# Minibinder design against A7TQS6

The target was the protein with UniProt accession A7TQS6.

Target sequence: MNEDGSVCNKILIAFQDNDQIANLKESVLGEVFRLDKANTNHDENIIKGLTWSTKYYEVRYDLYVDTFDDFEEWCKDLISSEYDDLREVLSGIIVIDSYTMEKDKIDQNKLLGQLGSVLQDKFFVFMNTNKDISQDVIDELNDDNSMQLTSDSGNSVEIINYHNVSNLKLNQYNEKIGFERVREIIDTCEWSGGHRVQTVEAKADSTDVDLESVFNRLKEARLKYLEIEDEDEREQFALEISNEFAEFLQ

Starting binder sequence: MSTEELMEELQRLWEEARSTDDPEKFRELLERMLELAQEAMEQVPEGLSEEEREEYREAMERLIKMIQRAIDAVDNGDLKRARRLLMWIEILMDLYEELF

Backbone model:
Amino acid sequence: MNEDGSVCNKILIAFQDNDQIANLKESVLGEVFRLDKANTNHDENIIKGLTWSTKYYEVRYDLYVDTFDDFEEWCKDLISSEYDDLREVLSGIIVIDSYTMEKDKIDQNKLLGQLGSVLQDKFFVFMNTNKDISQDVIDELNDDNSMQLTSDSGNSVEIINYHNVSNLKLNQYNEKIGFERVREIIDTCEWSGGHRVQTVEAKADSTDVDLESVFNRLKEARLKYLEIEDEDEREQFALEISNEFAEFLQ
Amino acid sequence: MSTEELMEELQRLWEEARSTDDPEKFRELLERMLELAQEAMEQVPEGLSEEEREEYREAMERLIKMIQRAIDAVDNGDLKRARRLLMWIEILMDLYEELF
């Protein structure tokens, strides 16, 4: 057991098994988790003792790398009650697969919603490898998913394009996209056992702020932001939140 | 055998199962893991409160069930699924080691 009594943090990342999987693994693990091919065993799907670091904190975590052939079968297993303990120990889940917009296929969005409904305070990312889905469509999907979340115990999936076809850094709402957005989600997820990291800016603002309180405030702010219907009020709220948390997140 | 010794042996068998290419050996190792997990459930660690003892029992039951699902997957010819379940078994073993 950790000295503070917390369970070691765990992240699950799962790749659809296709002819690009080796390239996708190298890219995603490298860009998100800073793992390069030389530093991991070729067959290693369990990577323990990693450190996630920001300007304000660092935490320890283990990374679990899964593969699957069929998203529906994988997703239904993970949703089932037999996996309750597994879901509870995760900090979050990242899935890498092709998102489909076809109405007459299995409703992928329904499955993502069902999985999200059983992932309480856990982040949930779907990294889409389908090049045909524009960032604007992704933004609308994410808005719809967030607005439909009515359960206090659930979380909505965030769909993030793996490919940056338009070579943009920000979306239409001035939010990070791609790998930078994935890292931002992990930066702000609910960790256990976080340790304060001292920096020049952190020293100037070092009032022993409770990291769990900061994470909870950020989560509440995100939900509140999504409830605001007026565009001008949303922008003003986002500016206020950015100012409030600038000292912790940068 | 103490619970600690049983869990250490379970970890050793897990490592061997992870590295084994032979499906018949893989299944044999899973059966041995199942036996150890069942014995570990009967050997509740000393010093646990009544609530902790119940949590331990429930945790070991979930571990046992997951090992059985891996054996079932091998018996159904789904070795890919069985090897994926081995990863989930490690997560459960790591989680439950902390109840120690």

All structures and effects on binding described here were computed, not measured.

## Helix 4 and the target's N-terminus, Asp17 and Tyr64

W14Y + E55S + E58R + E97H + E98Q was predicted to boost binding and became the running best. On binder helix 1, Tyr14 lay against target Ile46, as tryptophan had. On helix 4, Gln98 kept the glutamate's contact with target Met1 but not Val7. Positions 55, 58 and 97 had no lasting target contact before or after. Elsewhere, binder Arg81 paired with target Glu73, and binder Trp88 reached target Asp66 and Trp74. Shedding negative charge may have suited this acidic site, but no single mutation could be credited.

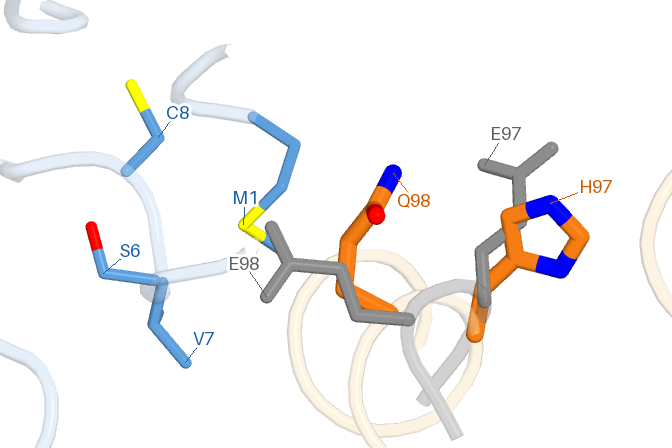
E98Q and E97H with target Met1, Ser6, Val7 and Cys8, showing old side chains in gray, new ones in orange and target residues in blue. The close-ups each come from a single predicted structure, whose polar contacts are dashed; only those that persist from model to model count as bonds in the text.

K80R + Q98E had a negative predicted effect and was dropped. Arg80, on helix 4, preserved the lysine's salt bridges to target Asp17 and Asp69. Binder Glu98 left target Met1 for hydrogen bonds with Asn2 and Cys8, while binder Arg81 lost its bridge to target Glu73. The restored negative charge may have been unfavorable, though the contacts gave no clear explanation.

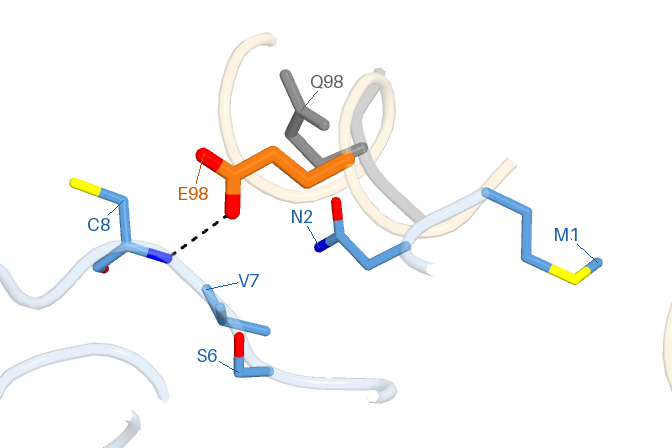
Q98E with target Met1, Asn2, Val7 and Cys8.

K80H + M87Q was expected to hurt and was not kept. Binder His80 hydrogen-bonded to target Asp69, but the salt bridges there and to Asp17 disappeared, as fits a mostly uncharged side chain. Binder Met87 had rested against target Asn45, Tyr64, Val65 and Asp66; glutamine retained only Asn45 and added a hydrogen bond to Thr67. Either the lost charge or the lost nonpolar packing could have been responsible.

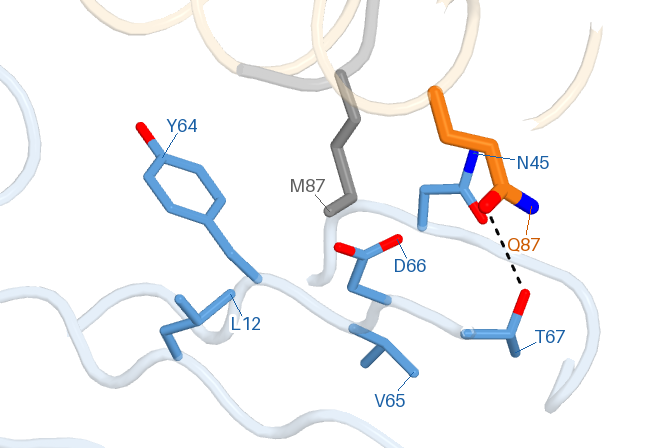
M87Q with target Asn45, Tyr64, Val65, Asp66 and Thr67.

I91L left predicted binding about the same, so the running best stood. In the middle of helix 4, leucine met the same target residues as isoleucine: Lys10, Tyr64 and Leu86. This patch apparently accepted either aliphatic shape.

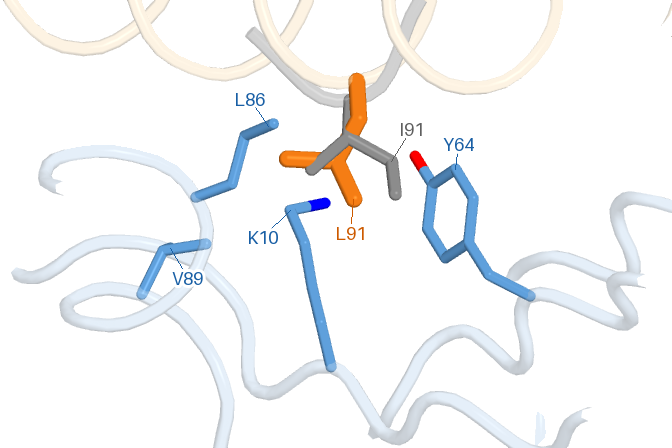
I91L with target Lys10, Tyr64, Leu86 and Val89.

For K80R + H97E, the predicted effect was neutral, and neither mutation was retained. Binder Arg80 again reproduced the lysine's bridges to target Asp17 and Asp69, and position 97 stayed out of the interface. This hinted that Q98E had been the liability when paired with K80R earlier.

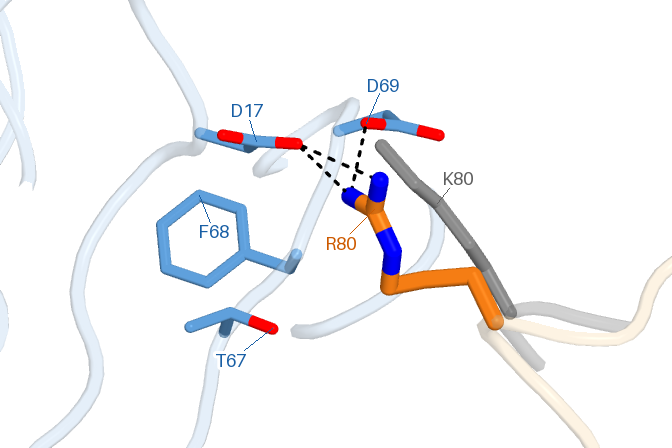
K80R with target Asp17, Thr67, Phe68 and Asp69.

## Around the target's Tyr83, Leu86 and Val89

M66F + D94E + L95I was expected to help, and this variant became the running best. On helix 3, Met66 had touched only target Tyr83, whereas phenylalanine also reached Glu82 and Leu86. Binder Glu94 kept the aspartate's bridges to target Lys10 and Lys48 and extended to Met1 and Val7, though it remained near the like-charged Asp62. Binder Ile95 added target Asp85 to the leucine's contacts with Val7 and Val89. Fuller coverage of nonpolar surface plausibly explained the gain, but the mutations were not tested separately.

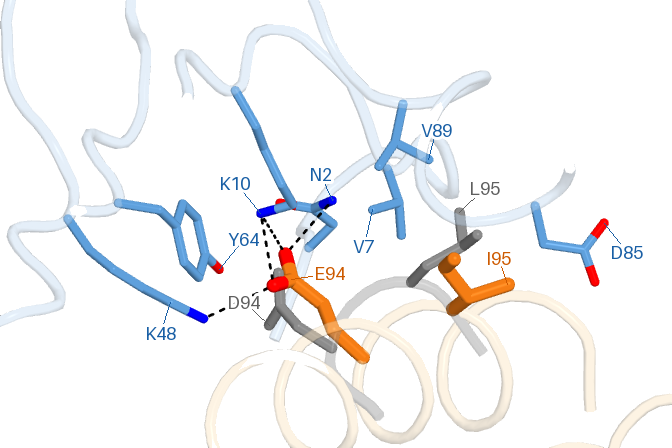
D94E and L95I with target Val7, Lys10, Lys48, Asp85 and Val89.

H97D made no appreciable difference to predicted binding and was set aside. Neither side chain engaged the target steadily from this spot near the end of helix 4, which probably explained the tolerance. Added negative charge was therefore not always penalized.

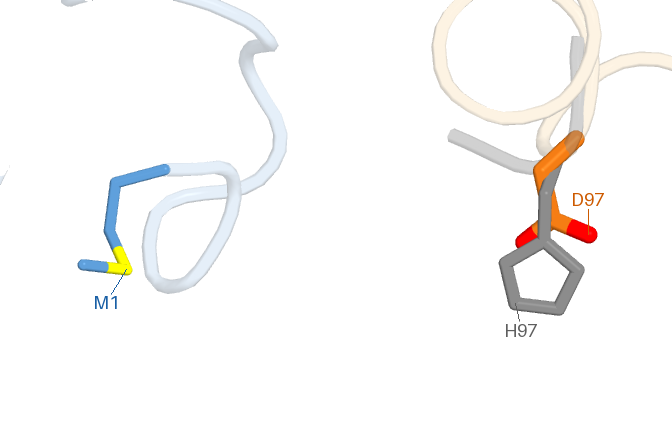
H97D with target Met1.

K80R + L85Y was expected neither to help nor to hurt, leaving the running best in place. Binder Arg80 maintained the bridges to target Asp17 and Asp69. On helix 4, Tyr85 only grazed target Tyr83, as leucine had, so its larger ring seemed to add little.

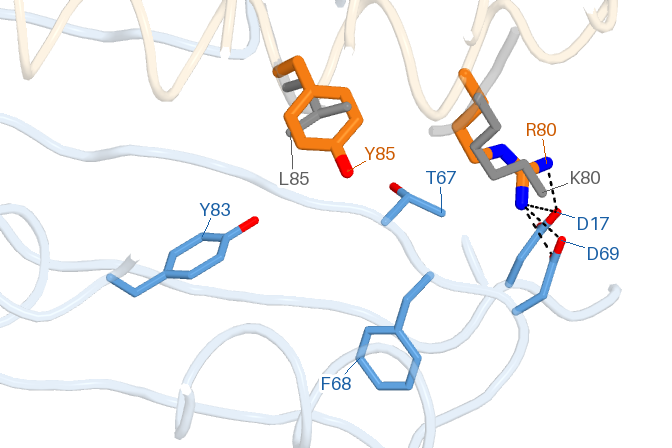
K80R and L85Y with target Asp17, Asp69 and Tyr83.

L85Y + I91L had a positive predicted effect, and both mutations were carried forward. Binder Leu91 now reached target Val89 as well as Lys10, Tyr64 and Leu86, and nearby binder Ile95 gained target Leu86. Binder Tyr85 remained marginal, brushing target Asp77 and Tyr83. Each mutation had already appeared in a neutral variant, so the benefit may have required both together, or Leu91 alongside the new residues at 66, 94 and 95.

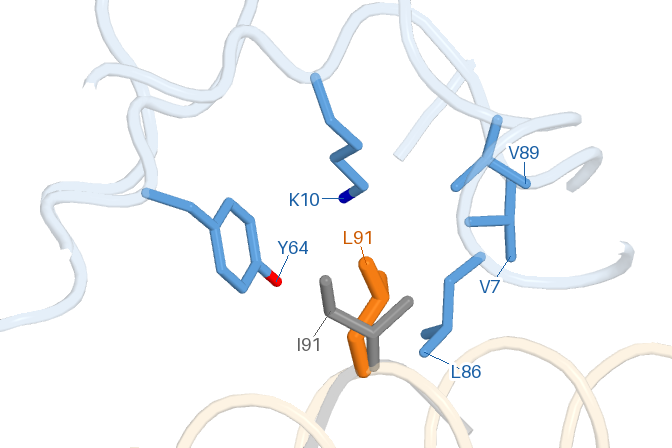
I91L with target Val7, Lys10, Tyr64, Leu86 and Val89.

## The rim of the interface and the scaffold behind it

M7L was predicted to diminish binding slightly and was discarded. Neither methionine nor leucine at this helix 1 position made steady contact with the target. Binder Glu94 and Ile95 both lost touch with target Val7, suggesting an indirect effect through the packing of the helices.

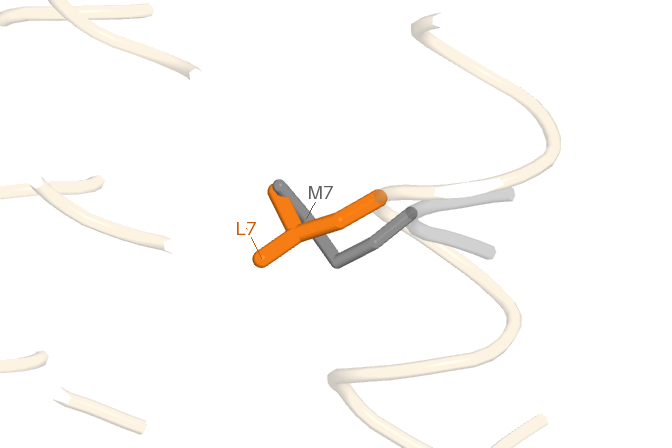
M7L, with no target residue near enough to draw.

With R18Y + V44A + K80R, predicted binding was essentially unchanged, and the running best stood. On helix 1, Arg18 had only skimmed target Glu44; tyrosine hydrogen-bonded to it and to the backbone of Asn45 and Ile46. Binder loop position 44 stayed clear of the target. Binder Lys80 bridged only to target Asp17 in the running best, and arginine added a bridge to Asp69 and contact with Thr67. These extra polar contacts may have done little more than replace interactions with water.

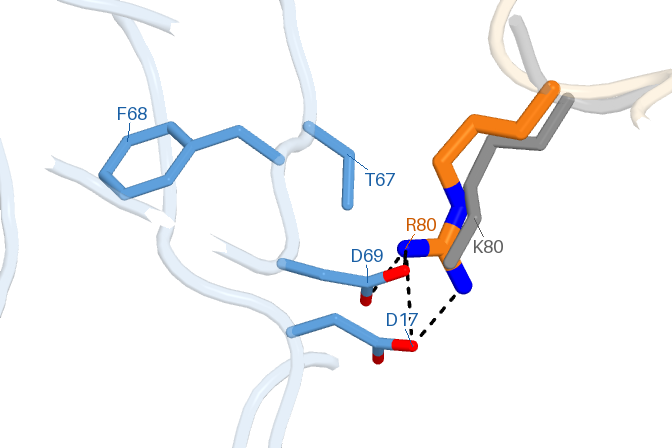
K80R with target Asp17, Thr67, Phe68 and Asp69.

E46N + K80R had a neutral predicted effect and was not adopted. Binder loop position 46 lay outside the interface with either side chain, while Arg80 again added target Thr67 and Asp69. Lysine and arginine appeared interchangeable here, presumably because both supplied a positive charge.

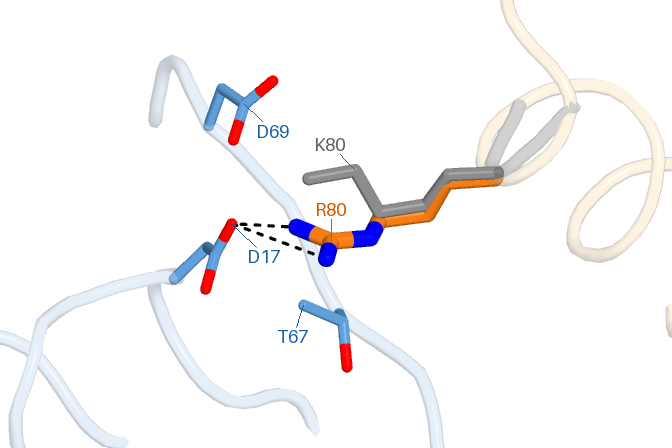
K80R with target Asp17, Thr67 and Asp69.

L48E + S49D was predicted neither to boost nor to diminish binding and was left out. These binder loop positions formed no stable target contacts before or after, so the new acids were probably too distant to matter.

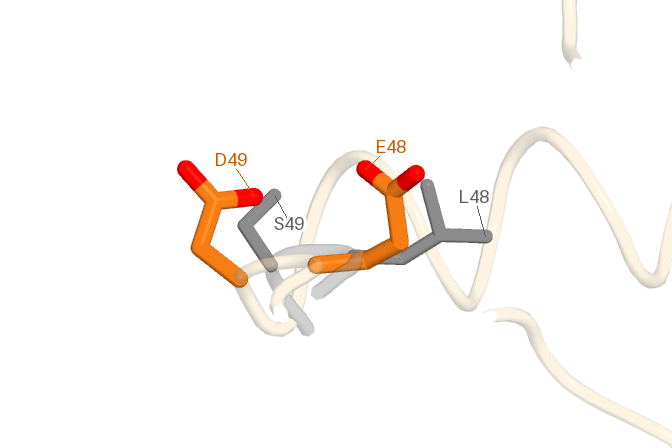
L48E and S49D, with no target residue within drawing range.

R62N + Q98R came out about level with the running best in predicted binding and was not kept. On helix 3, Arg62 had leaned on target Glu82 and bridged to Asp85; asparagine instead hydrogen-bonded to the Glu82 backbone. Binder Arg98 kept the glutamine's contacts with target Ser6 and Val7, lost Gly5 and bonded to the Ser6 backbone. Binder Arg84 also lost its bridge to target Asp66. Gains and losses may have cancelled, or each may have been small.

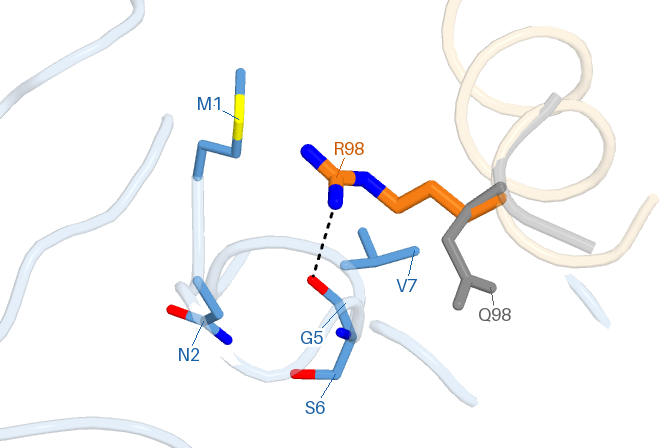
Q98R with target Met1, Asn2, Gly5, Ser6 and Val7.

## The interface as a whole

The best design was the running best established by L85Y + I91L, and its predicted binding was far better than that of the start. In all, it carried W14Y + E55S + E58R + M66F + L85Y + I91L + D94E + L95I + E97H + E98Q.

Final binder sequence: MSTEELMEELQRLYEEARSTDDPEKFRELLERMLELAQEAMEQVPEGLSEEERESYRRAMERLIKFIQRAIDAVDNGDLKRARRYLMWIELLMEIYHQLF

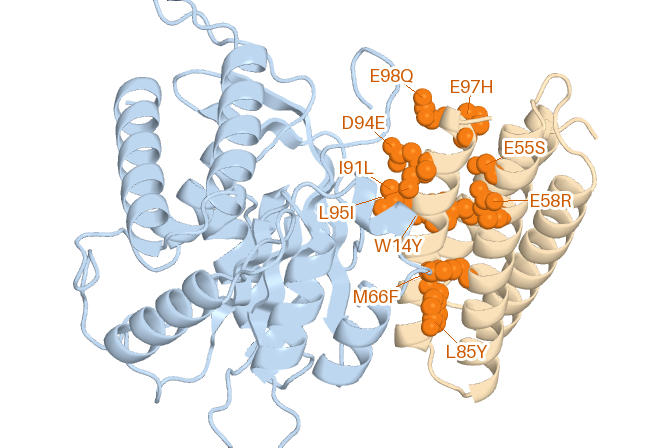
The final complex, with the target in pale blue, the binder in pale orange and side chains that differ from the start as orange spheres.

The predictions favored a hydrophobic face on helix 4, supported by helix 3. Aromatic binder residues Phe66 and Trp88 covered target Tyr83 and Leu86, and binder Met87 lay against target Ile46 and Tyr64. The binder's aliphatic Leu91, Leu92 and Ile95 together covered target Val7, Tyr64, Leu86 and Val89.

Around this core, the favored designs matched the target's charges. Basic binder residues at 62, 65 and 69 faced target Glu82 and Asp85, and those at 80, 81 and 84 met target Asp17, Glu73 and Asp66, respectively. The binder's Glu90 and Glu94 paired with the target's Lys48 and Lys10. Several of these binder positions, including 84, 88 and 90, were never mutated, so their roles rested on modelled contacts alone.

The predictions argued against losing the positive charge at binder position 80, making 87 polar or returning glutamate to 98, although each was tried only alongside another mutation. Changes confined to positions away from the interface, and extra polar contacts at its rim, brought no predicted gain by themselves.